An arginine on a helix of the target, a viral HTH hxlR-type domain-containing protein, sits amid acidic, polar and nonpolar side chains from an 88-residue minibinder.

The target sequence: MTYSNGYRTRRGILNVLLHYHRENTEATNVMILSDLRGRYGMDIKYIGYELRKLAADGMIKRRVYPRERKRDTYSLTDKALNTYKEWII

The starting binder: MKSDSEKEVDEIEKELDAAQKAAKEKYGDVDPAEAMFISKNPGLTKEQRKLFRAFRKAQDNGDFELSEKIIKKMPPEVVKNLKEIGIY

Folding the sequences together gives this model.
């Protein structure tokens, strides 16, 4: 049985952002995609809608670079850190 | 080249911005994933939008049996679009 990418994506994003949080680094979209592929074997390109949902839910912060959206960065909020669970895909 | 991946991200983000704007005009505030779903399926019925929301809820809850049952109610063209945007 193969789980859909949508189920794994949000959990994978949170785990990736936790990793970068421990490195005191904010992550770009490309960094997140690269880690999803390299760490979890997820070959996806559409993660923006999950990122926006996580931001709307208060789990992540977005820093927007209007002239170059590829440089937007993402990081965990205190809310996410207080409720964090290590998520395994 | 690294710039190819960054260009693709720029294009996808613009696509999502446009999808959310169009969906907001027509239906009000919708989840960004639903906005992309609507954008990829212009002939989407009200029933199919309800199925999508039920699918997303089942997916969020980890209820894979239910999510698969819901997907089977959708036309193959719609399912193809869900796979293309990475939701399914």
């Amino acid at each position: 049985m193969t789980y859909s990418n949508g189920y794994r994506t949000r959990r994978g994003i949170l785990n990736v952002l936790l990793h970068y949080h421990r490195e005191n680094t904010e992550a770009t979209n490309v960094m997140i995609l690269s880690d999803l592929r390299g760490r979890y074997g997820m070959d996806i390109k559409y993660i923006g809608y999950e990122l926006r949902k996580l931001a709307a839910d208060g789990m992540i912060k977005r820093r927007v670079y209007p002239r170059e959206r590829k440089r937007d960065t993402y990081s965990l909020t205190d809310k996410a850190l207080n409720t964090y669970k290590e998520w395994i895909i | 080249m690294k710039s190819d991946s960054e260009k693709e991200v720029d294009e996808i983000e613009k696509e999502l911005d446009a999808a959310q704007k169009a969906a907001k005009e027509k239906y009000g505030d919708v989840d960004p994933a639903e906005a992309m779903f609507i954008s990829k399926n212009p002939g989407l019925t009200k029933e199919q939008r309800k199925l999508f929301r039920a699918f997303r809820k089942a997916q969020d809850n980890g209820d894979f049996e239910l999510s698969e049952k819901i997907i089977k109610k959708m036309p193959p063209e719609v399912v193809k679009n869900l796979k293309e945007i990475g939701i399914y």

That arginine, R52, faces the binder's helix 1, as do target tyrosines Y46 and Y49. The binder's helices 3 and 4 and its tail meet the target's N-terminal region. All structures and binding outcomes here are computational estimates, and none has been measured. Each design mutates the current lead, initially the starting binder.

The first design changes E to R at position 8, D to Y at position 10 and D to R at position 17. These helix 1 acids form salt bridges with the target: E8 with K45, D10 with K70, and D17 with R52 and R69. Predicted affinity falls sharply, and no reliable bound arrangement emerges. Replacing acids beside a basic surface probably trades attraction for repulsion, though no single mutation can be blamed.

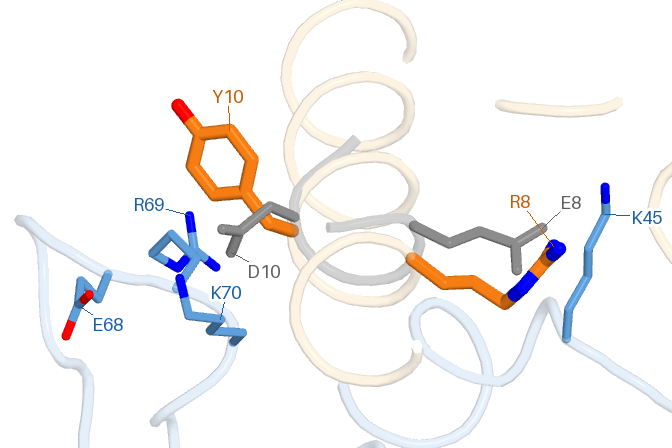
Mutations to R8 and Y10 are overlaid on the earlier pose near target K45, E68, R69 and K70, with old side chains gray, new ones orange and target residues blue. These views use one predicted model apiece and draw its polar contacts as dashes; a bond that most other predictions lack is treated as absent in the text.

Next come V to F at position 9, which rests against target N29 and K70, and Q to E at position 20, which hydrogen-bonds to target R52. This design is expected to be a weaker binder. F9 also reaches target R69 and E20 forms a salt bridge with R52, but binder D10 loses its hydrogen bond to the target's K70 backbone. The larger ring may disturb the fit there.

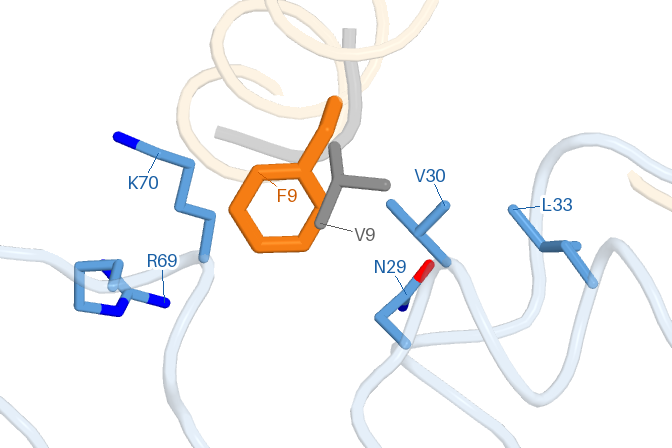
V to F at position 9, with target N29, V30, L33, R69 and K70.

A lone mutation, D to Q at position 17, replaces the acid paired with target R52 and R69. Predicted affinity falls steeply, and the binder cannot be placed with confidence. Glutamine is longer and uncharged, suggesting that these arginines need the carboxylate.

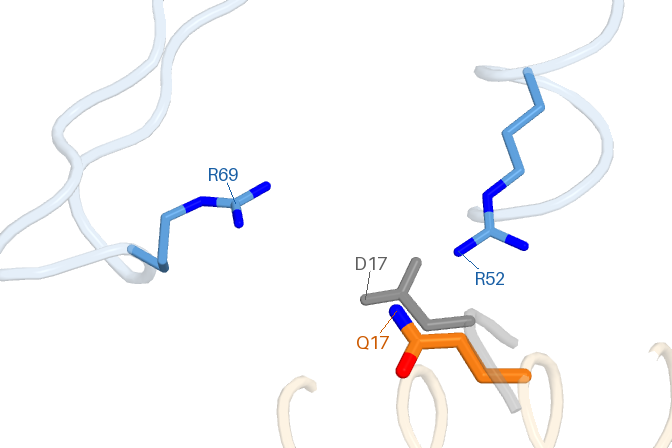
D to Q at position 17, with target R52 and R69.

Another design combines K to T at position 40, Q to E at position 59 and E to I at position 84. K40 and E84 only graze target Y46, while Q59, on helix 3, hydrogen-bonds to target S4 and lies against G6 and Y7. Predicted affinity holds about level, and the current lead stays. E59 forms a salt bridge with target R10 as binder D60 switches from R10 to K53, and some packing on Y46 disappears. Gains and losses plausibly cancel.

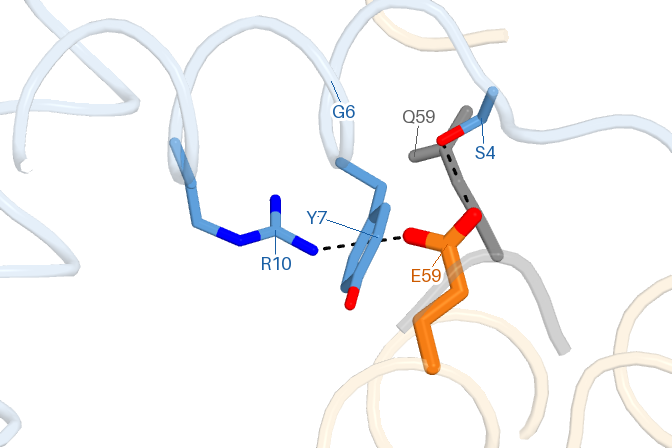
Q to E at position 59, with target S4, G6, Y7 and R10.

Now take L to Q at position 16 and I to T at position 87. L16 nestles against target G48, Y49 and R52; I87, in the tail, touches Y49 and makes backbone hydrogen bonds with target G6 and Y49. A much weaker binder is expected, with no dependable placement. Polar replacements likely remove the hydrophobic cover around Y49.

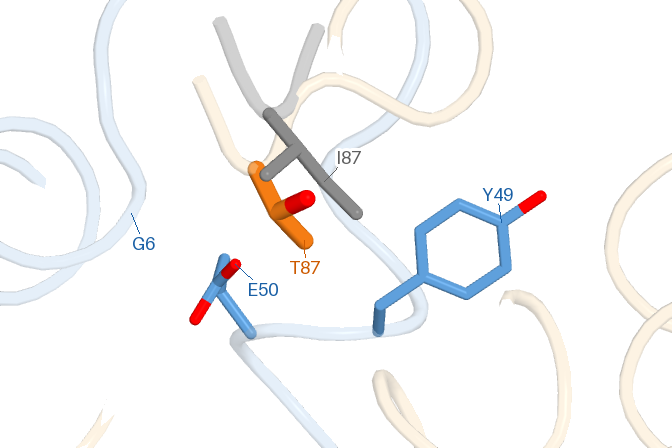
I to T at position 87, with target G6, Y49 and E50.

On helix 5, E to D at position 84 shortens a side chain that just brushes target Y46. Predicted affinity hardly moves, and the mutation is not kept. D84 remains just as peripheral, which probably explains the indifference.

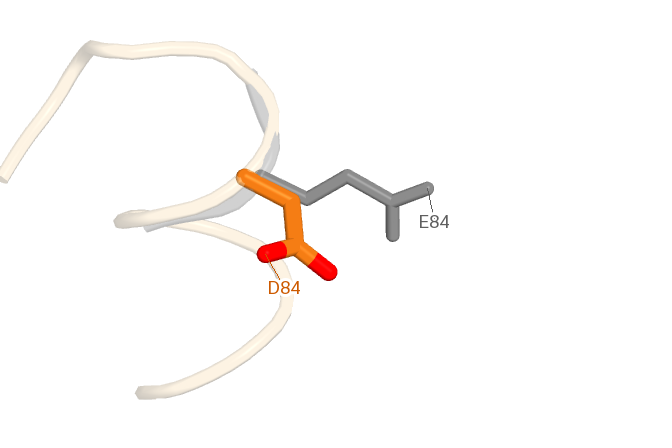
E to D at position 84, with no target residue close enough to draw.

On helix 1, I to A at position 12 trims a residue lying against target K45 and Y46. Predicted affinity rises, making this the current lead. A12 still touches Y46, binder E8 switches from target K45 to R37, and binder E13 gains a hydrogen bond to target N29. The smaller side chain may let the helix settle more favorably, despite losing some contact with target K70.

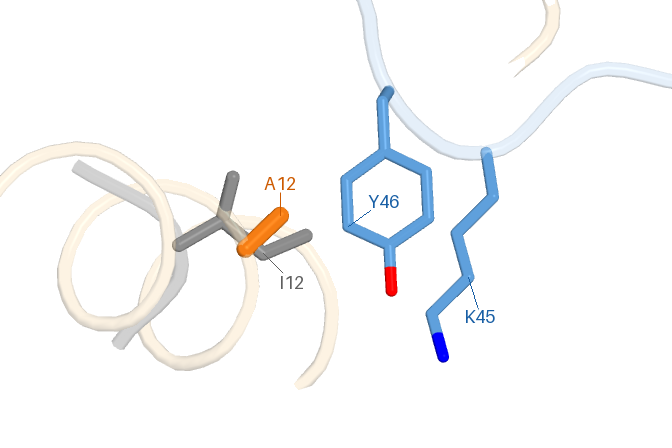
I to A at position 12, with target K45 and Y46.

The next design changes E to K at position 8, E to P at position 13 and I to Q at position 85. E8 pairs with target R37, E13 with target R52 and N29, and I85 has a backbone hydrogen bond with target Y49. Predicted affinity falls a long way, and no convincing complex forms. Charge reversal and a mid-helix proline are both plausible causes.

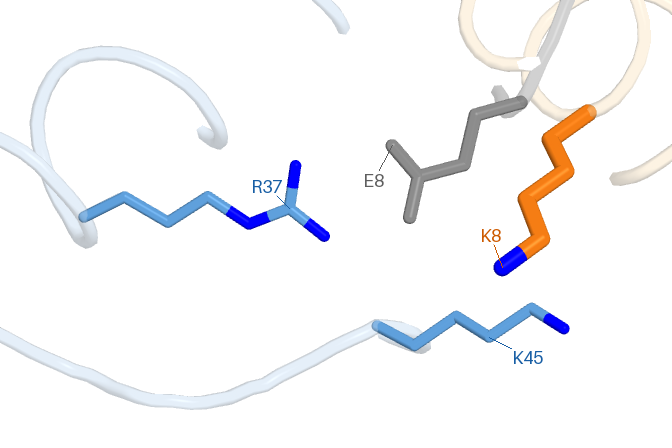
E to K at position 8, overlaid on the earlier pose, with target R37 and K45.

Consider A to M at position 33, G to V at position 86 and Y to K at position 88. A33, on helix 2, touches target Y49, G86 hydrogen-bonds to it through the backbone, and Y88 skims target S4 and N5. Expected binding is about the same, so the current lead stands. The binder shifts, with M33 reaching target Y46 and V86 losing the Y49 bond, perhaps an even exchange.

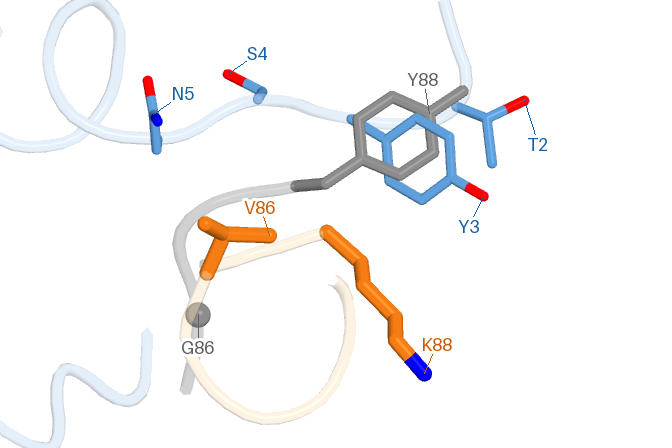
Mutations to K88 and V86, with the old binder overlaid on the new pose near target T2, Y3, S4 and N5.

S to L at position 5 is then paired with S to E at position 67. Binder S5 scarcely reaches target V30, and S67, on helix 4, has no stable partner. This design is expected to be a stronger binder, and both mutations carry forward. L5 lies against target V30, L33 and S34, while E67 hydrogen-bonds to target S4. The added hydrophobic packing, the polar contact or both may account for the gain.

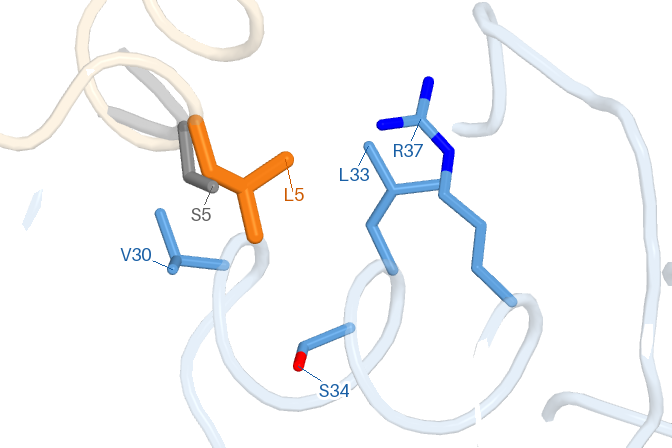
S to L at position 5, with target V30, L33, S34 and R37.

By itself, E to N at position 8 neutralizes the partner of target R37. Predicted affinity falls. The shorter N8 finds no lasting contact, which points to a useful role for the salt bridge.

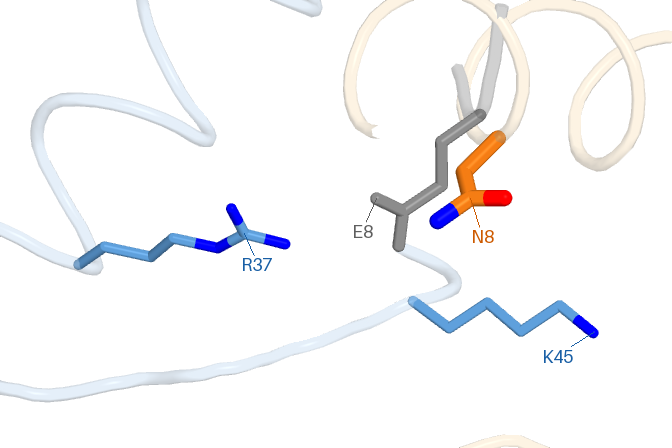
E to N at position 8, with target R37 and K45.

Another pairing is E to W at position 15 and E to K at position 67. E15 rests on and hydrogen-bonds to target Y46, and E67 bonds to target S4. The result is expected to be a far weaker binder. W15 still touches Y46 but without the hydrogen bond, and K67 holds no steady contact. Losing these polar links, and negative charge beside a basic target, is the likely cost.

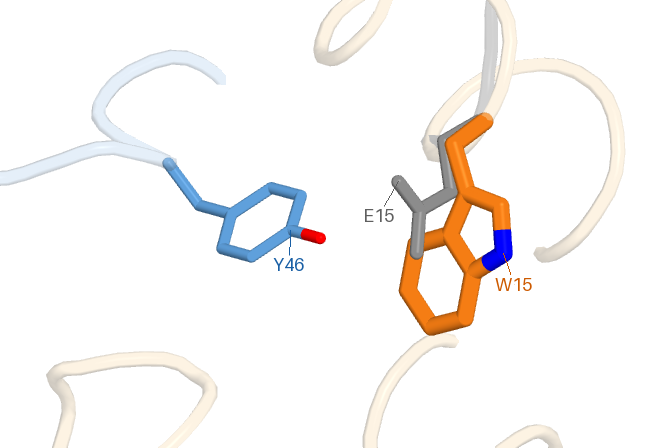
E to W at position 15, with target Y46.

Next are K to D at position 14, F to L at position 64 and G to H at position 86. K14 has no regular target contact, F64 leans on target Y3 and Y7, and G86 now only brushes target N5, G6 and Y49. Predicted affinity rises, and all three enter the current lead. D14 remains unpartnered, while L64 meets target M1, T2 and Y3. H86 fits against target I44, K45 and Y46, hydrogen-bonding to the K45 backbone, and binder E6 gains a salt bridge with target R71. Filling space beside the K45 loop may help, but that effect is not isolated.

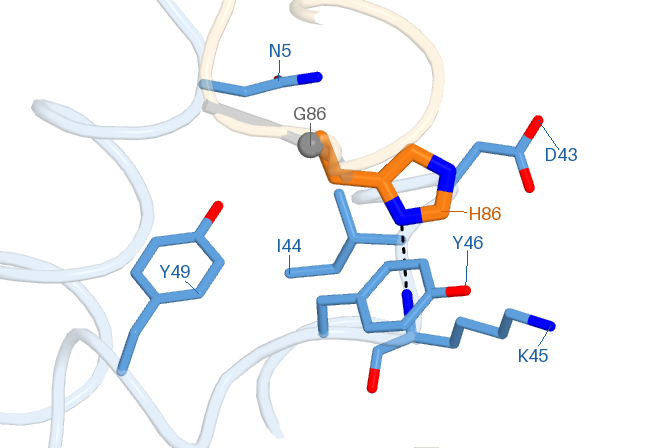
G to H at position 86, with target N5, D43, I44, K45, Y46 and Y49.

A further design changes E to D at position 15, A to Q at position 33 and L to D at position 64. The old residues contact target Y46, Y49 and M1 through Y3, respectively. There is a large fall in predicted affinity. Most contacts survive and Q33 adds a hydrogen bond to target E50, so the contacts explain its size poorly. Placing charged D64 against target M1 and Y3 may be costly, as may the tail's lost contacts with Y46 and Y49.

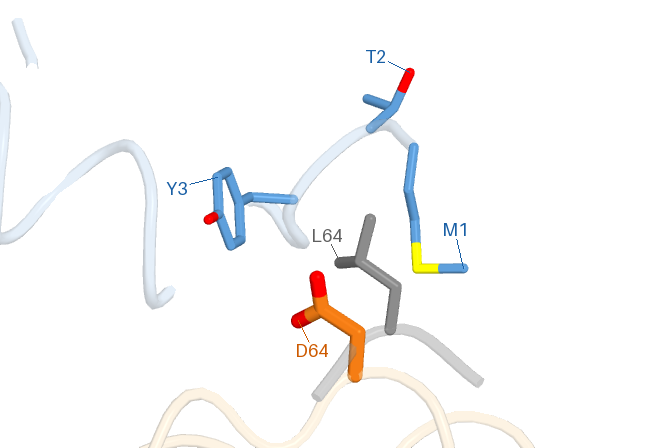
L to D at position 64, with target M1, T2 and Y3.

Now combine A to L at position 33, D to W at position 60 and I to H at position 87. A33 and I87 touch target Y49, I87 also bonds to the target's G6 backbone, and D60 forms salt bridges with target R10 and K53. Predicted affinity falls heavily. L33 and W60 find new packing, but those salt bridges vanish, the binder shifts, and H87 merely skims target D43 through K45. Extra bulk apparently cannot replace the lost anchors.

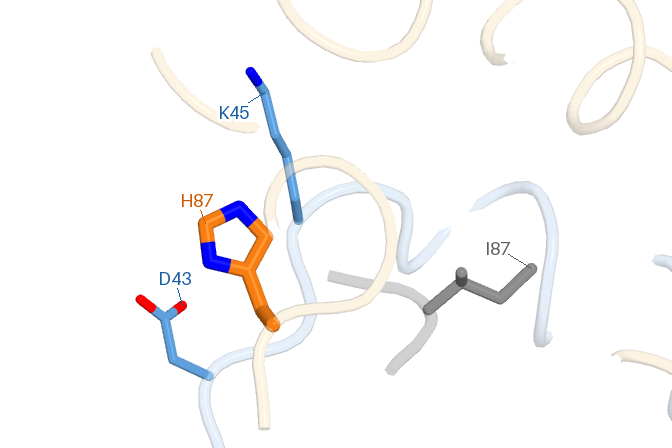
I to H at position 87, with the old binder overlaid on the new pose near target D43 and K45.

A to Y at position 12 and A to P at position 33 replace small residues touching target Y46 and Y49, respectively. A weaker binder is expected. Both contacts persist and P33 also reaches target K53, but binder L5 loses target S34 and binder E6 loses target R71. The bulky tyrosine may displace helix 1, though the proline could contribute.

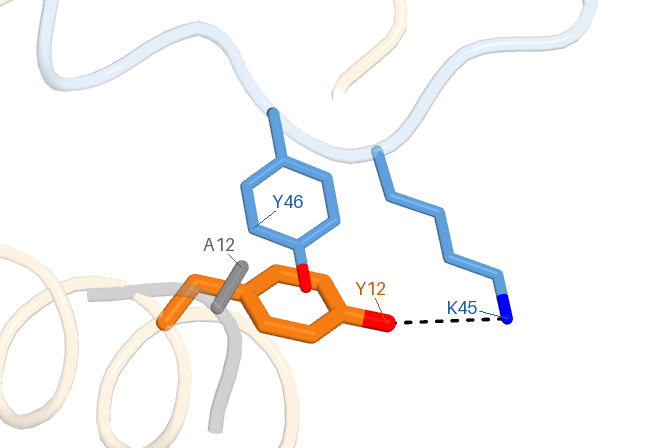
A to Y at position 12, with target K45 and Y46.

The best design overall carries the new residues L5, A12, D14, L64, E67 and H86, and is expected to be a far stronger binder than the start.

Its sequence: MKSDLEKEVDEAEDELDAAQKAAKEKYGDVDPAEAMFISKNPGLTKEQRKLFRAFRKAQDNGDLELEEKIIKKMPPEVVKNLKEIHIY

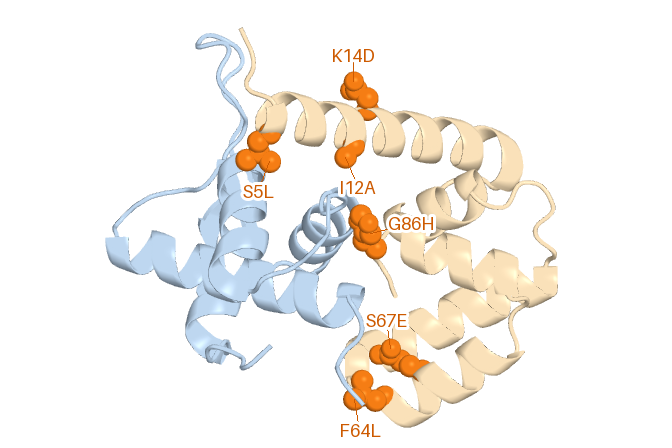
The final complex, with the target pale blue, the binder pale orange and side chains that differ from the start as orange spheres.

The predictions favor a binder that meets this target's basic residues with acids: E8 for target R37, E13 and D17 for R52, E6 and D10 for R71, and D60 for R10 and K53. Single mutations support E8 and D17 most directly, along with a small side chain at position 12 beside target Y46.

With less certainty, since these mutations come in groups, the predictions also favor nonpolar binder residues at position 5 against target V30 and L33, at 16 and 87 around Y49, and at 64 against the target's N-terminus. Binder E15, E67 and H86 supply hydrogen bonds to target Y46, S4 and the K45 backbone. The changes to avoid are neutralizing or reversing the interface acids, making the nonpolar anchors polar, adding bulk at position 12 and putting proline within helix 1.